Designing a minibinder against single-stranded DNA-binding protein

Our target was single-stranded DNA-binding protein, with this sequence: MMADLNRVTLLGRLGADPEIRSTQGGEKVATFRIATSEQWKDRDSGEKKERTEWHTVVAWGNLALIAEKWLAKGRRVYVEGPQRTRKWQDQAGHDRYSTEVVLSGFGSRLDVIDWPEGQGGGASRGQDEAYGGGNIPPGPSGGNFDDEIPF

Our starting design was a helical minibinder of 94 residues: SFNLIALFFYQALKGMTEEDAEETLRIADEYQREHPENADAVEEFKRIIRRWQNGESVRRVAMQLYRLFDRNPQLQELFFRVIPLFFEIMDRNQ

Folding the sequences together gives this model.
């Protein structure tokens, strides 16, 4: 007997640094958006066309802290988690619905595909600033070819 | 690609001291007392930490931790209890 399946997989890039907030109960939440793009050539004009879809991803608890530490604008990620729709009320009192991919535990995946350029180059001053997302540590492959990295 | 949780374990273990490992084991013991139904999986967690204490490579231990939690979703709370210590280890060794 198989349980139901609710799983969304996304491979794309962050449009901005994750936003971190705390709930009233003190739990951390990181929110970020991933862009996924399709490209094709328009049959009539011969021009390259592109369609971009935006996806909201929400990481909870200590996963939020991990996301804050290592995710930044432009980073390419693979995520996998359940989709949830959250109801909220806007300032005019109207019901609004937000559909989100939720990362809350080990049923979820959050993998980084690429690390930003500029890790460990010739310019040590300003390396933290050069990553565009603040204090994101350099990726394992950025100037360090350590065979001890497990992934 | 790099799974961020496995990378997190790897980076923390690189900076881990014997005192940190002992604290990790104490966290696991406390969790186990609260959740005796999970004792087999917690004993495997402790065995993995002891492998680090006995000199097993950081890479192998990190993957063993990742796989343990991946295969044992009932241990999610233990994972969340360990994370703050592992962040402290990483911050201390920057």
């Amino acid at each position: 007997m198989m349980a139901d399946l609710n799983r969304v997989t996304l491979l794309g890039r962050l449009g901005a640094d994750p936003e971190i907030r705390s709930t009233q109960g003190g739990e951390k939440v990181a929110t970020f958006r991933i862009a996924t793009s399709e490209q094709w050539k328009d049959r009539d004009s011969g021009e390259k066309k592109e369609r971009t879809e935006w996806h909201t991803v929400v990481a909870w608890g200590n996963l939020a802290l991990i996301a804050e530490k290592w995710l930044a604008k432009g980073r390419r990620v693979y995520v996998e988690g359940p989709q949830r729709t959250r109801k909220w009320q806007d300032q005019a009192g109207h019901d609004r619905y937000s559909t989100e991919v939720v990362l809350s535990g080990f049923g979820s995946r959050l993998d980084v595909i690429d690390w930003p350029e500029g890790q460990g180059g010739g310019a040590s001053r300003g390396q933290d600033e050069a990553y565009g997302g603040g204090n994101i540590p350099p990726g394992p492959s950025g100037g360090n070819f350590d065979d001890e990295i497990p992934f | 690609s790099f799974n961020l949780i496995a990378l997190f374990f790897y980076q923390a273990l690189k900076g881990m001291t014997e005192e940190d490992a002992e604290e990790t084991l104490r966290i696991a013991d406390e969790y186990q007392r609260e959740h005796p139904e999970n004792a087999d999986a917690v004993e495997e967690f402790k065995r993995i930490i002891r492998r680090w204490q006995n000199g097993e490579s950081v890479r192998r231990v990190a993957m063993q931790l990742y796989r343990l939690f991946d295969r044992n979703p009932q241990l999610q709370e233990l994972f969340f209890r360990v994370i703050p210590l592992f962040f402290e280890i990483m911050d201390r060794n920057q």

The site on the target took in a helix bearing N62, L63, L65, I66, K69 and W70, a strand from L110 to V112, and loop residues including G105, F106, W115 and F151. Nothing was measured in a lab: the structures were predicted, and each effect was judged from the computed interface. We compared each variant with the incumbent, the best design up to that point.

We began with I to H at position 5, V to P at position 58 and F to D at position 80, which together gave a large predicted gain. The starting design could not be placed reliably on the target, but this variant could. Its H5, in the first helix, lay against target L63 and F106, while D80, in the fifth, made a hydrogen bond to target N62 that a phenylalanine side chain could not offer. P58 had no lasting contact. We could not divide the credit, and all three passed into the new incumbent.

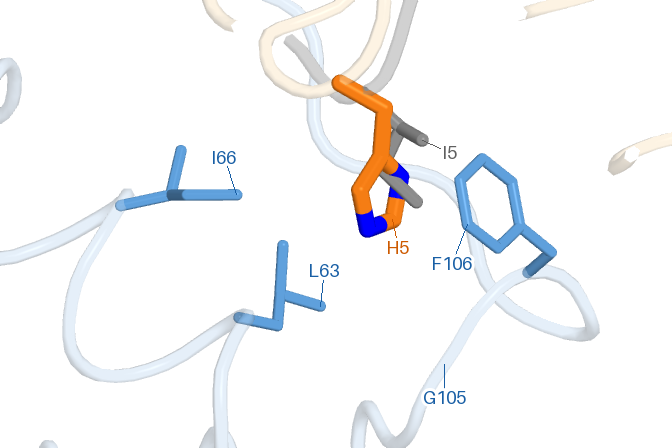
I to H at position 5, with the old side chain gray, the new one orange, and target L63, I66, G105 and F106 blue. Only one of the repeated predictions is pictured each time, with dashes for its possible hydrogen bonds; the text counts only contacts that most of the models share.

F to R at position 2, with Y to A at position 66, was predicted to weaken binding greatly. Binder F2 had formed a backbone hydrogen bond with target V112 and rested against W115 and F145, while binder Y66 had met target F106. With both rings gone, no dependable pose remained, perhaps because too much nonpolar contact was lost.

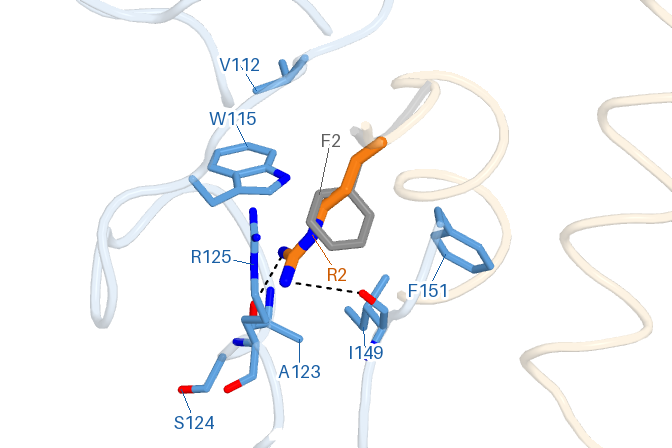
F to R at position 2, with target residues including V112, W115, I149 and F151.

The calculation favored F to I at position 2 combined with M to I at position 90. Binder I2 kept the backbone bond to target V112 and the contact with W115, so neither required a ring. I90, like the methionine, sat against target K69 and W70. The binder moved, and its D91 gained a salt bridge with target K69, although its L4 left target W70 and its Q76 lost a hydrogen bond to the target's F106 backbone. This became the incumbent.

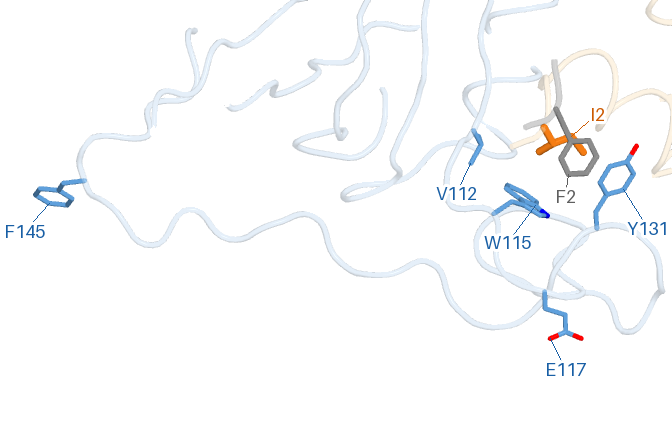
F to I at position 2, with target residues including V112, W115 and F145.

N to V at position 3 and Q to S at position 76 were together expected to hurt. Binder N3, in the opening loop, had hydrogen-bonded to target D111, whereas valine, with no polar side-chain group, only brushed that strand. Binder Q76 had grazed target G105 and F106, and the shorter serine made no stable contact. The lost hydrogen bond was a plausible cause, though it was not tested alone.

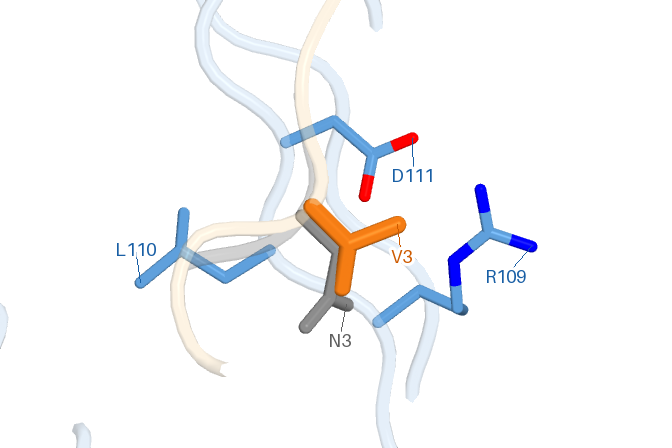
N to V at position 3 beside target R109, L110 and D111, with the old binder laid onto the new pose.

D to E at position 70 left predicted binding about the same. Either acid, on the binder's fourth helix, merely skimmed target F106. A shift in pose brought binder M63 against target F151 without evident benefit, and the incumbent stayed.

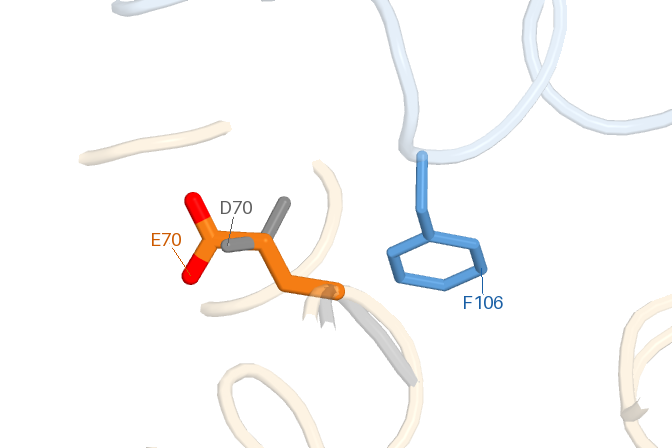
D to E at position 70 near target F106, with the old binder overlaid on the new pose.

With H to E at position 5 and I to V at position 90, the modelled interaction got much weaker. The contacts did not explain this well: E5 still met target L63 and F106, V90 still met target K69 and W70, and binder L4 even regained target W70. Possibly a negative charge was costly among nonpolar neighbors, or the smaller valine filled its space less well.

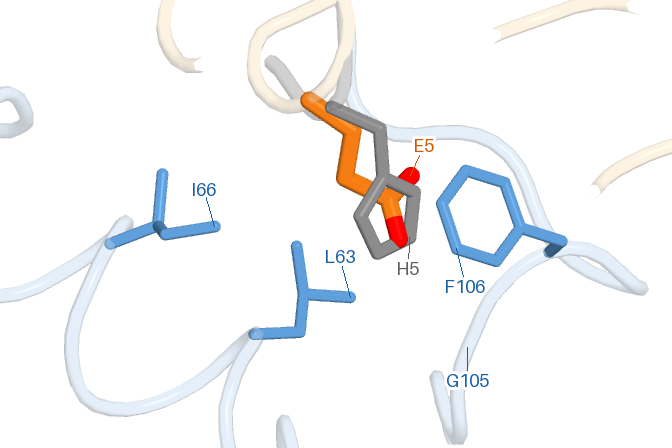
H to E at position 5 with target L63, I66, G105 and F106, the old binder superimposed on the new pose.

H to Y at position 5, alongside Q to R at position 53, made little difference to the calculation. Tyrosine kept the contacts with target L63 and F106 and also reached I66 and G105, suggesting room for either ring. Binder position 53, in the third helix, had no steady partner before or after. Neither replacement was kept.

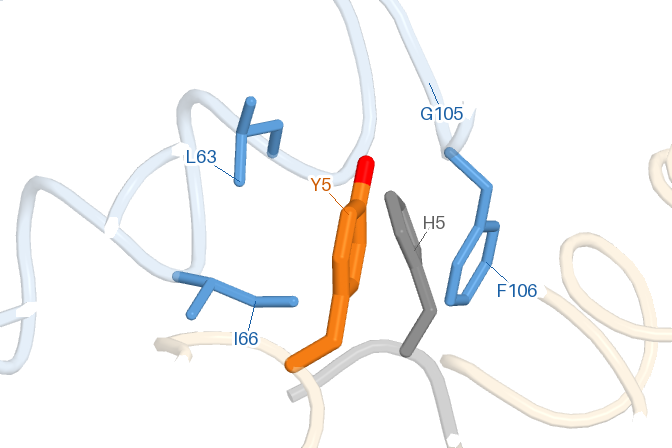
H to Y at position 5, with target L63, I66, G105 and F106.

F to L at position 8 and F to K at position 79 brought a large predicted loss. Binder F8 had spanned target I66 and W70, but leucine reached only W70. Lysine gave up the contact that F79 had made with target F106. As the binder resettled, its H5 and F9 also left F106, and its Q11 left W70. Fresh contacts elsewhere apparently could not make up for the missing aromatic packing.

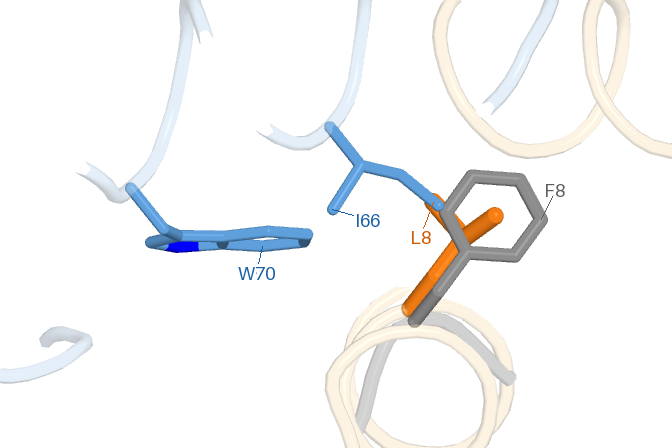
F to L at position 8 beside target I66 and W70, with the old binder laid onto the new pose.

I to A at position 83, on its own, was predicted to strengthen binding. Alanine still touched target N62, but the pose changed: binder F79 now reached N62 too, binder L4 returned to target W70, and binder Q76 recovered its hydrogen bond to the target's F106 backbone. A smaller side chain probably let the fifth helix seat more comfortably. This variant took over as incumbent.

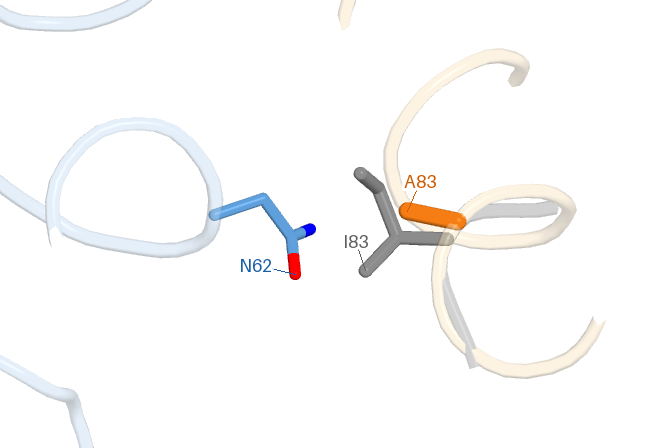
I to A at position 83 beside target N62, with the old binder overlaid on the new pose.

D to Y at position 70 was computed to be roughly neutral and was not carried forward. Even a large ring only grazed target F106, while binder I2 and Y10 lost touch with target F151. With aspartate, glutamate and tyrosine faring alike, this position seemed peripheral.

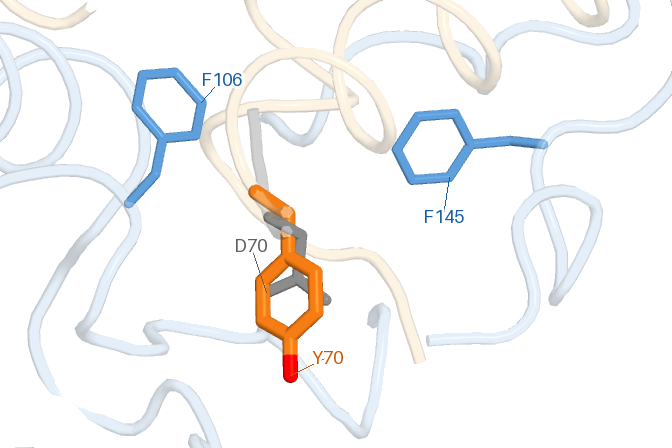
D to Y at position 70, with target F106 and F145.

A variant with L to F at position 7, F to S at position 8 and F to W at position 87 was disfavored by the calculation. Binder F7 added target F151 to its contacts with W70 and W115, while binder S8 and W87 formed hydrogen bonds to target W70 and N62, respectively. Those additions may not have repaid the loss of the ring at position 8, or of binder Q76's bond to the target backbone.

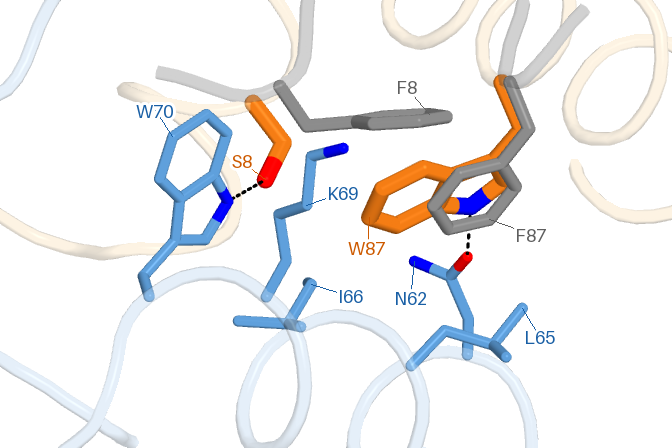
F to W at position 87 and F to S at position 8, with target N62, L65, I66, K69 and W70.

After I to V at position 2 and F to I at position 9, the modelled interaction was essentially unchanged. Valine preserved the backbone bond to target V112 and the packing against W115, trading P150 and F151 for I149. Binder I9 scarcely reached target F106, suggesting that the ring here was dispensable. The incumbent remained.

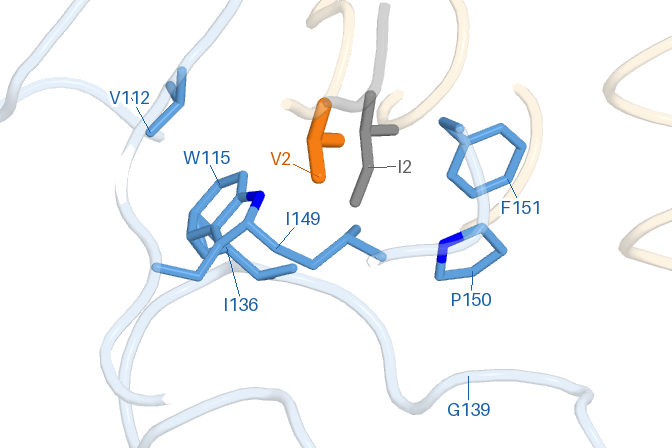
I to V at position 2, with target residues including V112, W115, I149, P150 and F151.

L to Y at position 4, H to L at position 5 and Y to E at position 66 were expected to hurt badly. Binder L4 had nestled among target I66, W70, L71, L110 and V112. Tyrosine kept the backbone bond to L110 and reached L63 but lost W70, L71 and V112, perhaps being too bulky. Binder L5 retained only target F106, which binder E66 and F9 no longer engaged. Any of the three replacements could have contributed.

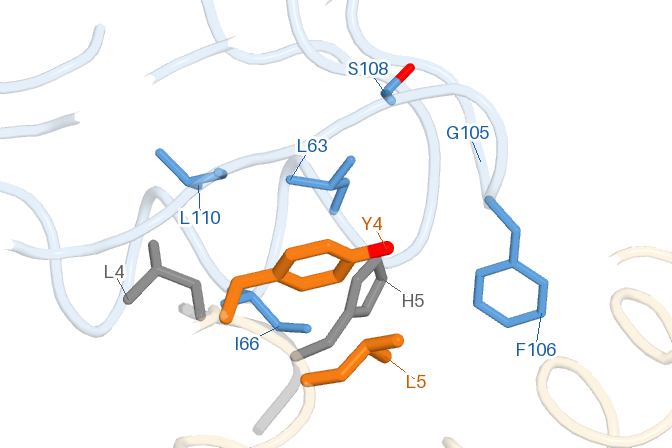
L to Y at position 4 and H to L at position 5, with target residues including L63, I66, F106 and L110, the old binder laid onto the new pose.

The calculation strongly disfavored F to Y at position 69, A to L at position 83 and D to Y at position 91 in combination. Binder Y69 slipped off target F106, as did binder H5 and F9, and uncharged Y91 could not keep the salt bridge to target K69. Binder L83 still touched target N62, but its bulk may have undone the benefit of alanine.

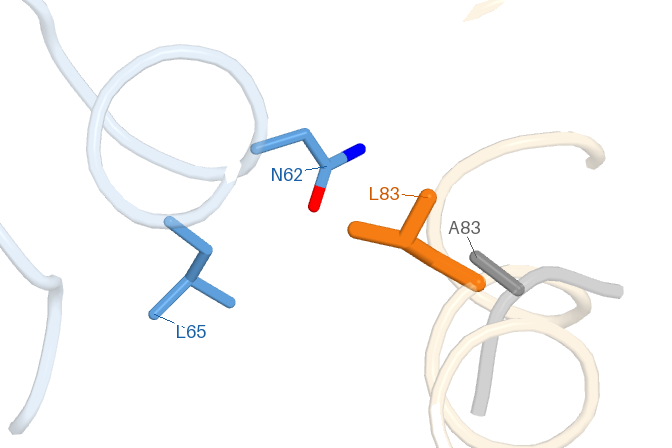
A to L at position 83, with target N62 and L65.

F to Y at position 79 gave a predicted loss. The ring still lay against target N62 and F106, yet binder L4, H5 and F87 lost their respective contacts with target W70, G105 and K69. The added hydroxyl may have been hard to accommodate, though the contacts did not show how.

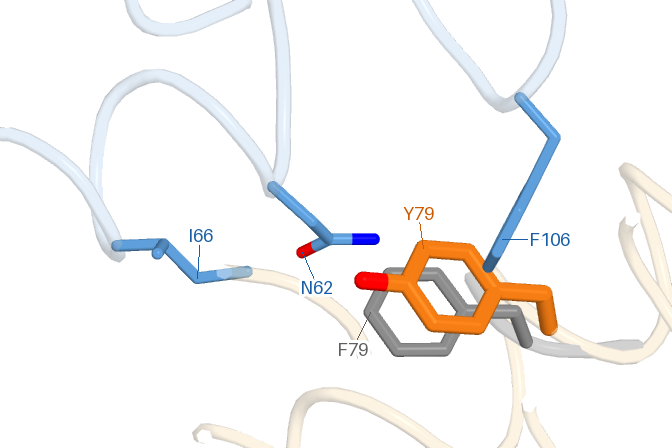
F to Y at position 79, with target N62, I66 and F106.

The best design overall was therefore the incumbent carrying I2, H5, P58, D80, A83 and I90, a large predicted gain over the start with a confidently modelled interface. Its sequence was: SINLHALFFYQALKGMTEEDAEETLRIADEYQREHPENADAVEEFKRIIRRWQNGESPRRVAMQLYRLFDRNPQLQELFDRVAPLFFEIIDRNQ

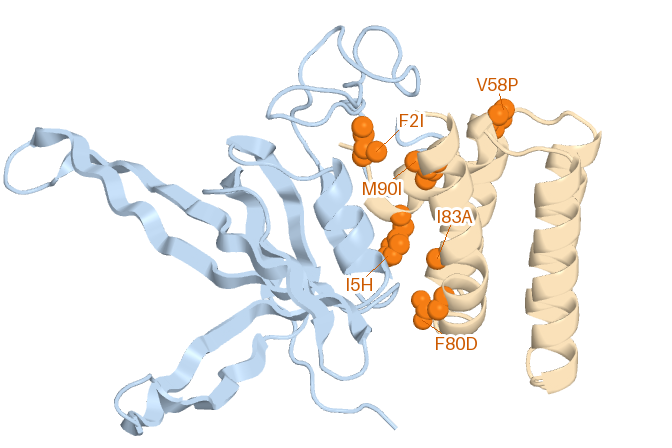
The whole final complex, with the target pale blue, the binder pale orange, and side chains that differ from the start as orange spheres.

So what did this target want from a binder? Along its strand, the predictions favored backbone hydrogen bonds from binder positions 2 and 4, with isoleucine or valine at 2, leucine at 4, and asparagine between them to meet target D111. Around target F106 they favored rings: histidine or tyrosine at binder position 5, tyrosine at 66, and phenylalanine at 69 and 79. Along the target helix they favored binder F8, F87 and I90 for nonpolar packing, a small residue at 83, and aspartates at 80 and 91 to meet target N62 and K69.

They disfavored variants with charges at binder positions 2, 5, 66 or 79, extra bulk at 4 or 83, no ring at 8, or a hydroxyl at 79. Most of these preferences were inferred from combined replacements; the two tested in isolation favored alanine over isoleucine at 83 and phenylalanine over tyrosine at 79.